Designing a minibinder against pyridoxamine 5'-phosphate oxidase

A methionine on a surface helix is the landmark of this site on pyridoxamine 5'-phosphate oxidase from Thermodesulfobacteriota. Its flexible, greasy side chain meets two helices of our starting design, an 86-residue minibinder. Every structure and outcome here comes from computation, and no affinity has been measured.

Target sequence: MNRKELMALFNNPTRLGTLATADSSGKVDNAVFSALQMVDENTVMMAIGDNRSYANLRENPRAAFVFFHPAPDPYAWQGGRVYMSVVKADESGPVFDQMVGTVRQMAGDRAADNIKAVLTFAIDEVRPLIDSGK

Starting binder: SDDLGDLSEEERKIALFKIAINRAKDFLAEVIENGSEEDAEYAKELFKRFKKFAEEKLNSDLSAEEFKRYIDFAESIFKSFGFFFN

The predicted pose of the binder on its target:
């Protein structure tokens, strides 16, 4: 799957996904997140609250996002595993205001006020959702 | 066949808009039929917000690609009921 195809599948709004993070000691966490988008072939942007996942990313910028589109047949599920690293965190300013503004317009003040940061990730590696091996 | 490559940027945005609105209506209908009354009322409110947002972006100077990104992101917020901002 090339990066254009990945971007189309990743940004399709029926996507579900989980973000894996770890603290500096390697203690793992995994949580459902939906406010992610590929903004180009190498970059993911994410709105995130003040939570354990964000705390982990401040200590360890590496993350893995597994995403999928369920289907009745398990082998027809589409998706991928995106390994990525935080390269920027915006807690204010135009990047932050733009994404928070969209959330405010769509979901209201409570949802928008819960956003602590807009994270920019560089994609390190992409693997198939179902790894048939080597 | 009618591939999107023959359409102007504005025609492509209109086609994408119609697809997104129809998907949103289908989701809303599902919530009304199968969800709680509280969820149904909230989904109706979110659909109004989504439609207004989509109309605003349709009327802006965005490329079709930029328009699609904004609309897809907004639709994902709608379908999650804004729930996953923790």
């Amino acid at each position: 799957m090339n990066r254009k195809e990945l971007m189309a599948l990743f940004n399709n709004p029926t996507r579900l996904g989980t973000l894996a993070t770890a603290d500096s000691s390697g203690k793992v966490d995994n949580a459902v997140f939906s406010a992610l988008q590929m903004v180009d072939e190498n970059t993911v942007m994410m709105a995130i609250g003040d939570n354990r996942s964000y705390a982990n990313l401040r200590e360890n910028p590496r993350a893995a996002f597994v995403f999928f589109h369920p289907a009745p047949d398990p082998y027809a599920w589409q998706g991928g595993r995106v390994y990525m690293s935080v390269v920027k965190a915006d807690e204010s300013g135009p990047v932050f205001d733009q994404m928070v503004g969209t959330v405010r317009q769509m979901a209201g003040d409570r949802a928008a006020d819960n956003i602590k940061a807009v994270l920019t990730f560089a994609i390190d590696e992409v693997r198939p959702l179902i790894d048939s091996g080597k | 066949s009618d591939d999107l490559g023959d359409l102007s940027e504005e025609e492509r945005k209109i086609a994408l808009f119609k697809i997104a609105i129809n998907r949103a209506k289908d989701f809303l209908a599902e919530v009304i039929e199968n969800g709680s009354e509280e969820d149904a009322e909230y989904a109706k409110e979110l659909f109004k917000r989504f439609k207004k947002f989509a109309e605003e972006k349709l009327n802006s100077d965005l490329s079709a690609e930029e328009f699609k990104r904004y609309i897809d992101f907004a639709e994902s917020i709608f379908k999650s009921f804004g729930f996953f901002f923790n």

That methionine is the target's Met106, surrounded by Arg49, Phe50 and Phe53 from the binder's second helix and Ala74 and Ile77 from its third. The third helix also crosses a target strand at Gln37 and a target loop at Pro13. Each design below makes substitutions in the best binder so far, the current lead.

If we introduce Phe73Leu/Phe85Val in the third helix, what we see is steady predicted binding. Phe73 lies against the target's Ala35, Gln37, Met99 and Thr102, and leucine keeps Ala35 and Met99. Position 85 trades the target's Ala47 and Ile115 for Ala31 and Val32. Smaller hydrophobic side chains seem tolerable, but the starting design remains the lead.

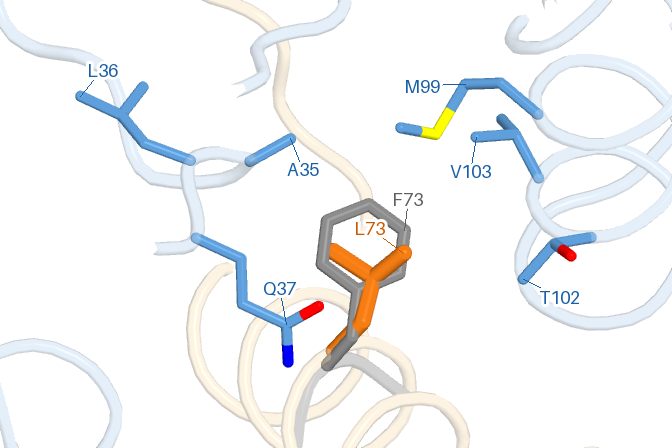
Phe73Leu near Ala35, Gln37, Met99 and Thr102, with the old side chain gray, the new one orange and target residues blue. Throughout, dashed lines are the polar contacts of just the one model drawn; the text goes by what most predictions agree on, which may be fewer bonds.

Relative to the current lead, Phe73His/Glu75Lys is predicted to strongly disfavor complex formation. Histidine brings polarity to a largely nonpolar spot, and lysine reverses the charge beside the target's Pro13. The binder can no longer be placed reliably on the target, so there are no new contacts to say which change is responsible.

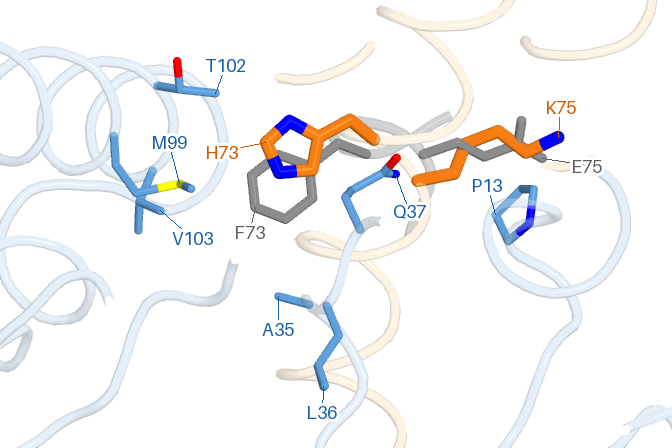
Phe73His/Glu75Lys with the target's Pro13, Ala35, Gln37 and Met99.

Modelled binding after Phe50Val/Glu75Asp is far worse than that of the current lead. Phe50 rests on the target's Met106 and Glu75 on its Pro13, and both replacements are shorter. Lost reach is a possible cause, although the binder's position is again too uncertain to check.

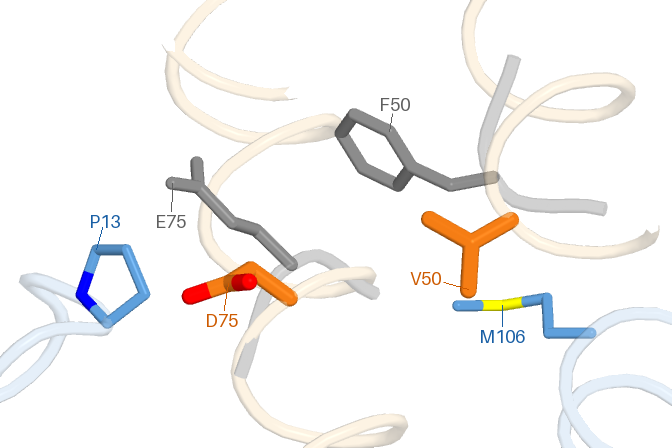
Phe50Val/Glu75Asp with the target's Pro13 and Met106.

In the calculations, Lys79Arg/Ser80Gly appears to boost binding greatly. Lys79, in the third helix, only grazes the target's Pro13 and Thr14. Arginine lies against both and hydrogen-bonds to the Pro13 backbone, a job that suits its flat, donor-rich tip. Gly80, like the serine before it, hardly meets the target's Ser34. Elsewhere, binder Arg23 reaches target Thr14, and binder Phe73 reaches target Leu36. The contacts point toward arginine, though glycine may contribute, and both are carried forward in the new lead.

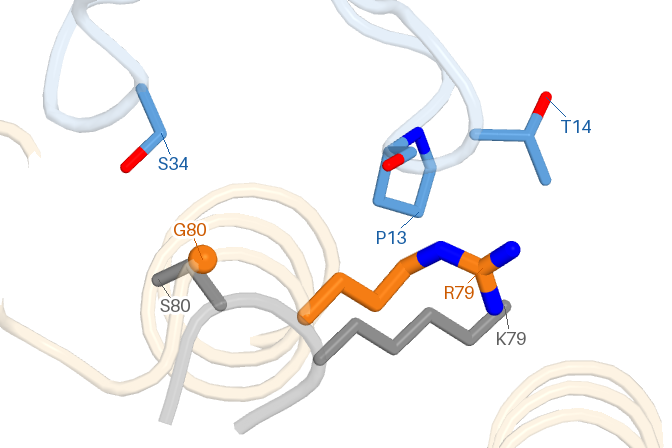
Lys79Arg/Ser80Gly with the target's Pro13, Thr14 and Ser34.

Bearing the Phe73Ala substitution, the binder is expected to bind much less strongly. The ring spans the target's Ala35, Leu36 and Gln37 on one side and Met99 and Thr102 on the other, whereas alanine just brushes Gln37. Binder Ile77 also loses target Val103. A methyl group is probably too small for a space that leucine could still fill adequately.

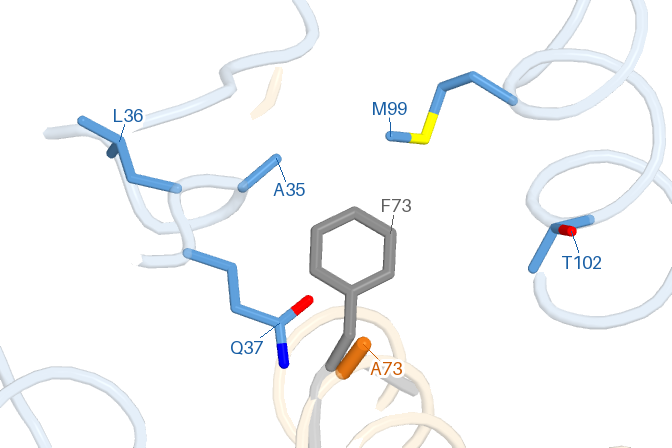
Phe73Ala with the target's Ala35, Leu36, Gln37, Met99 and Thr102.

If we introduce Arg79Gln, predicted binding becomes much looser. Glutamine stays against the target's Thr14 but gives up both the hydrogen bond and the packing at Pro13. Since nothing else is substituted, this shows that Arg79 itself matters to the lead, probably through its hold on that loop.

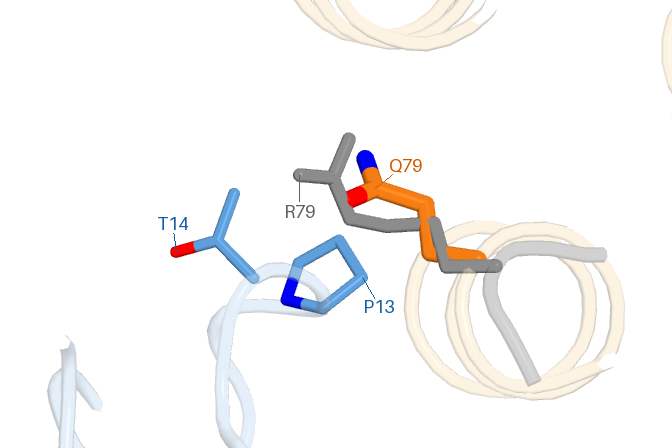
Arg79Gln with the target's Pro13 and Thr14.

Compared with the current lead, Ala74Glu/Asn86His seems to disfavor the modelled complex heavily. Glu74 still touches the target's Met106, but sets a charge beside a nonpolar side chain. At the binder's tail, His86 loses the backbone hydrogen bond to target Asn51. The binder's Phe53, Glu56 and Tyr70 also let go of the target's Thr102, Gln105 and Gln98, respectively. Glutamate may be disturbing the fit along the target helix, but either substitution could be costly.

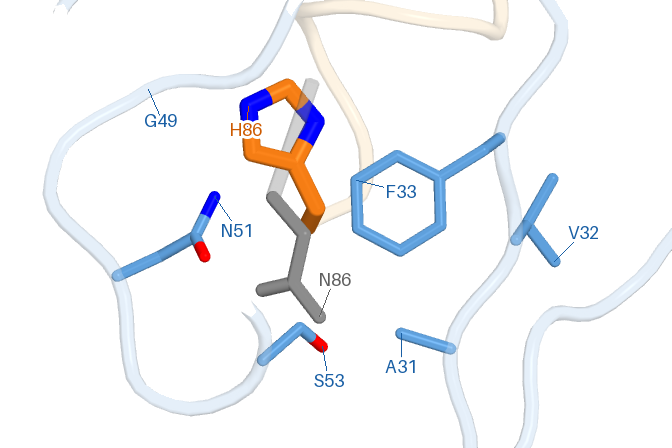
Asn86His with the target's Val32, Phe33 and Asn51.

Computed binding after Leu46Val/Ile77Met is far worse than that of the lead. The local contacts do not explain it: Val46 makes firmer contact with the target's Ala107, and Met77 keeps the target's Val103 and Met106. The losses lie elsewhere, as binder Phe50 leaves Met106 and binder Arg49 and Tyr70 lose hydrogen bonds to the target helix.

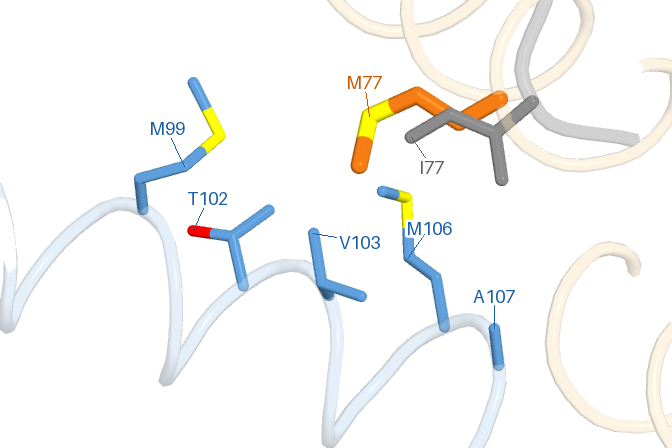
Ile77Met with the target's Val103, Met106 and Ala107.

According to the prediction, Arg49Leu improves binding. Arginine, in the second helix, touches the target's Met106 and hydrogen-bonds to its Gln105 backbone, while leucine settles on its Ala107. Binder Phe73 gains Met106 as Phe50 loses it, and binder Phe85 gains target Asn114. Hydrogen bonds from the binder's Glu56 and Tyr70 disappear too, which suggests that nonpolar fit can outweigh exposed polar bonds along this helix. Leu49 joins the lead.

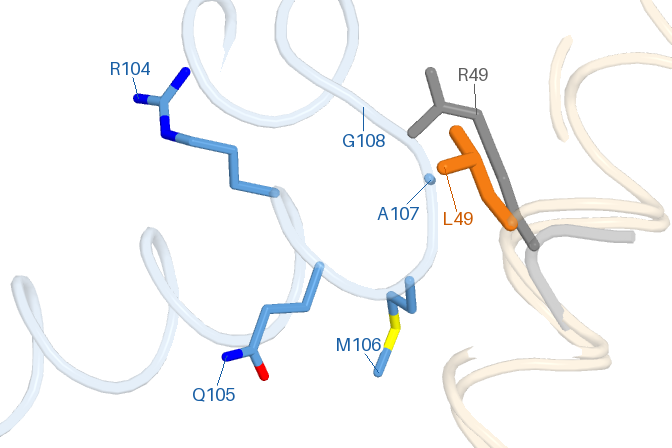
Arg49Leu with the target's Gln105, Met106 and Ala107.

Bearing Leu49Arg/Phe83Tyr, the binder is predicted to bind less strongly. Arginine recovers its old contacts, and binder Phe50 again replaces Phe73 on the target's Met106. Near the end of the third helix, Phe83 leans on the target's Val32, but tyrosine finds no lasting partner. The backbone hydrogen bond between binder Gly80 and target Ser34 also goes. Both substitutions may share the blame.

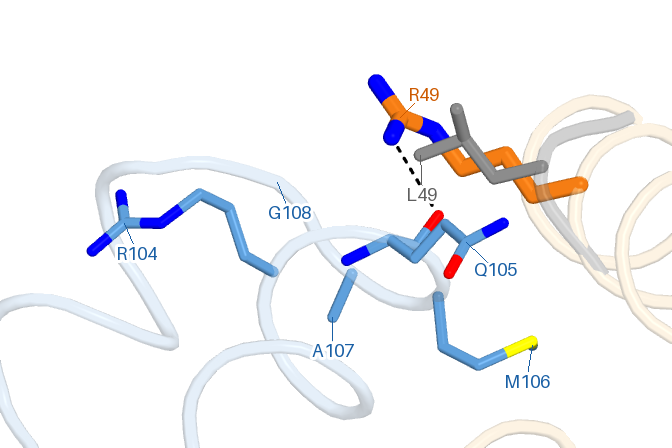
Leu49Arg with the target's Gln105, Met106 and Ala107.

If we introduce Ser76Leu, modelled binding holds steady. Serine, midway along the third helix, touches the target's Pro13, and leucine keeps that contact while extending to Arg15 in the same loop. The added contact brings no clear benefit, so the lead keeps serine.

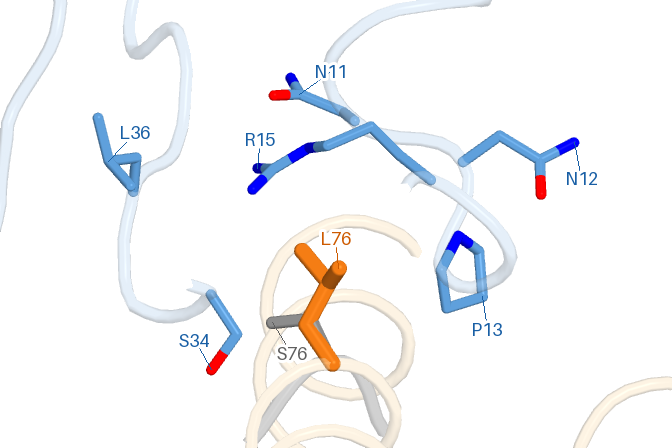
Ser76Leu with the target's Pro13, Arg15 and Ser34.

Relative to the current lead, Leu49Arg/Ile77Leu is computed to disfavor complex formation. Position 49 moves from the target's Ala107 back to Met106, this time bonding to the backbone of target Arg104. Leu77 keeps the target's Ala35 and Met106 and adds Val103. Meanwhile the binder's Phe73, Ser76 and Phe84 lose the target's Met106, Pro13 and Ala111, respectively.

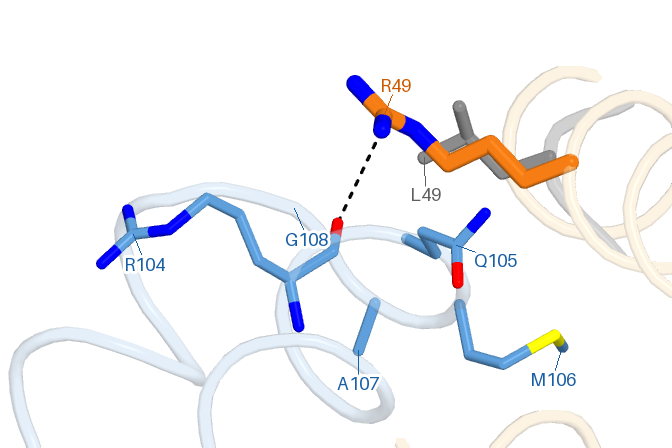
Leu49Arg with the target's Arg104, Met106 and Ala107.

Predicted binding after Ile77Leu alone is on par with that of the lead. Leucine adds the target's Val103 and Ala107, while binder Phe53 loses target Thr102 and binder Gly80 loses its bond to target Ser34. Isoleucine stays, but this even trade implicates Arg49 in the previous design's decline.

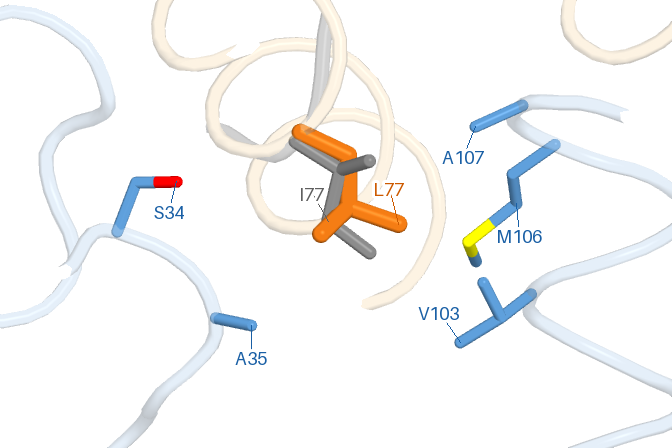
Ile77Leu with the target's Ala35, Val103, Met106 and Ala107.

In the calculations, Phe84Leu appears to be neutral. The ring, late in the third helix, contacts the target's Ala35 and Ala111, while leucine makes no consistent contact. The binder's Arg23 and Arg79 also lose some packing on the target's Pro13 loop. The contacts do not explain why this costs so little, and the lead is unchanged.

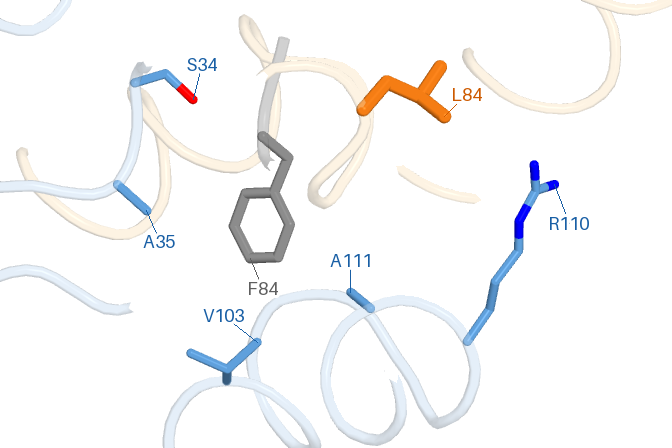
Phe84Leu with the target's Ala35, Val103 and Ala111.

Bearing Arg69Phe/Phe81Tyr, the binder is expected to bind more strongly. Arg69, early in the third helix, offers a backbone hydrogen bond to the target's Gln37, whereas phenylalanine lies across Gln37 and Val39 of that strand. Position 81 shifts from the target's Arg110 to Ala107. Covering a valine with an aromatic ring is a plausible gain, but neither substitution is tested alone. Both enter the lead.

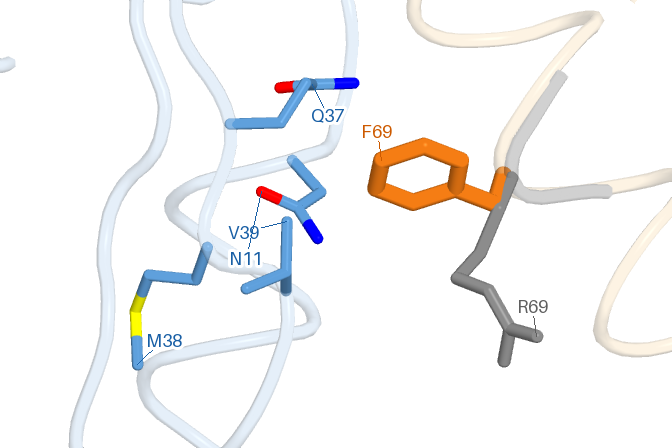
Arg69Phe with the target's Gln37, Met38 and Val39.

If we introduce Phe73Asp/Phe85Met, we see much looser predicted binding. Asp73 keeps only the target's Gln37, abandoning Ala35, Met99 and Met106. Met85 merely skims the target's Arg110, where phenylalanine covered Arg110, Ala111 and Asn114. Both may hurt, and a small, charged residue at 73 fits the poor results with alanine and histidine there.

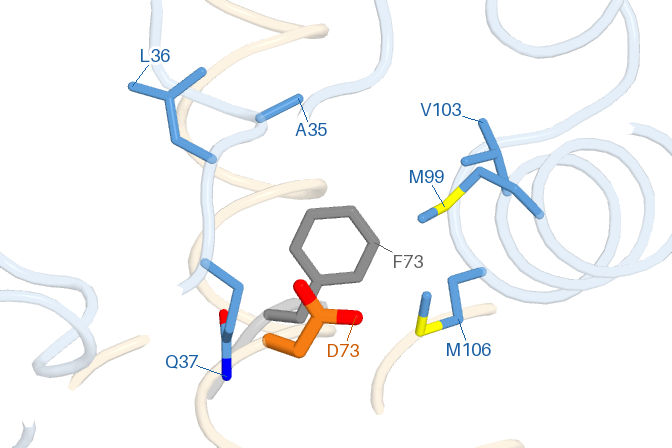
Phe73Asp with the target's Ala35, Gln37, Met99 and Met106.

Against the current lead, Asp72Ser/Arg79Asn seems to disfavor the modelled complex. Asp72 rests on the target's Pro13, which serine scarcely reaches. Asn79 preserves the hydrogen bond to the Pro13 backbone but loses arginine's packing against Pro13 and Thr14, and binder Ser76 slips off Pro13 as well. This loop probably needs to be covered as well as hydrogen-bonded.

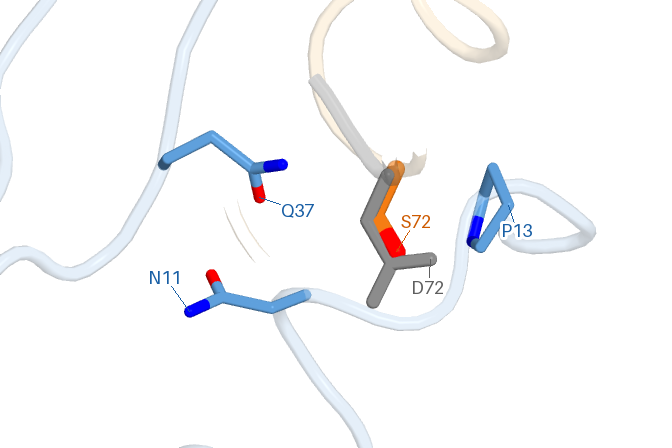
Asp72Ser with the target's Asn11, Pro13 and Gln37.

Computed binding after Asp72Val/Gly80Tyr is far worse than that of the lead. Both residues gain contacts: Val72 adds the target's Asn11 and Asn12, and Tyr80 reaches its Thr14 and Leu16, bonding to the Thr14 backbone. However, binder Arg79 loses its hydrogen bond to target Pro13, and both it and binder Arg23 leave Thr14. The bulky tyrosine may be displacing more valuable interactions, though valine cannot be cleared.

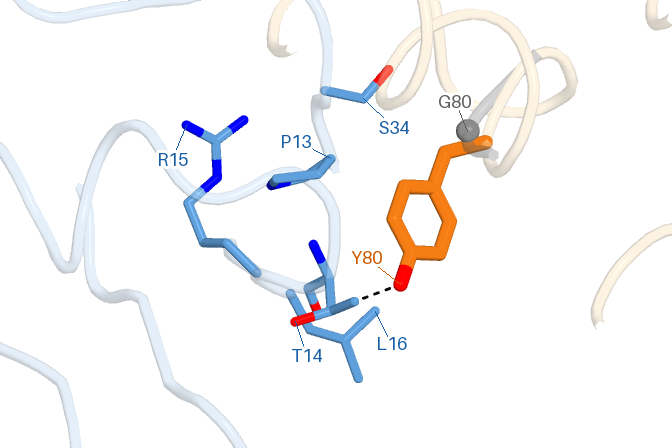
Gly80Tyr with the target's Pro13, Thr14, Leu16 and Ser34.

The best design overall carries Arg49Leu/Arg69Phe/Lys79Arg/Ser80Gly/Phe81Tyr. It is predicted to bind far better than the start, and its interface is modelled with confidence.

Final binder: SDDLGDLSEEERKIALFKIAINRAKDFLAEVIENGSEEDAEYAKELFKLFKKFAEEKLNSDLSAEEFKFYIDFAESIFRGYGFFFN

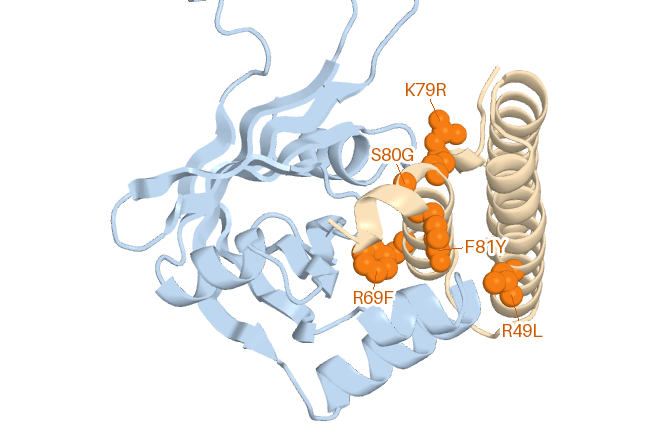
The whole final complex, with the target pale blue, the binder pale orange and the side chains that differ from the start as orange spheres.

The predictions favor a binder anchored at positions 73 and 79. Position 73 needs a sizeable hydrophobic side chain among the target's Ala35, Gln37, Met99 and Met106: phenylalanine works and leucine seems tolerated, while every design with a small, polar or charged residue there fares much worse. Position 79 does best with arginine, which both covers the target's Pro13 and Thr14 and bonds to the loop backbone. In the best design it is accompanied by Asp72 and a compact Gly80.

Around these anchors, the predictions favor leucine over arginine at 49, facing the target's Ala107, and the pairing of Phe69 on the target strand with Tyr81. Binder positions 76, 77 and 84 accept leucine without benefit. Designs with a charge at 74, bulk at 80 or a replacement for Glu75 do poorly, although each also carries a second substitution. Be especially wary of adding contacts that displace Arg79, since a design that touches new target residues can still be predicted to bind far worse.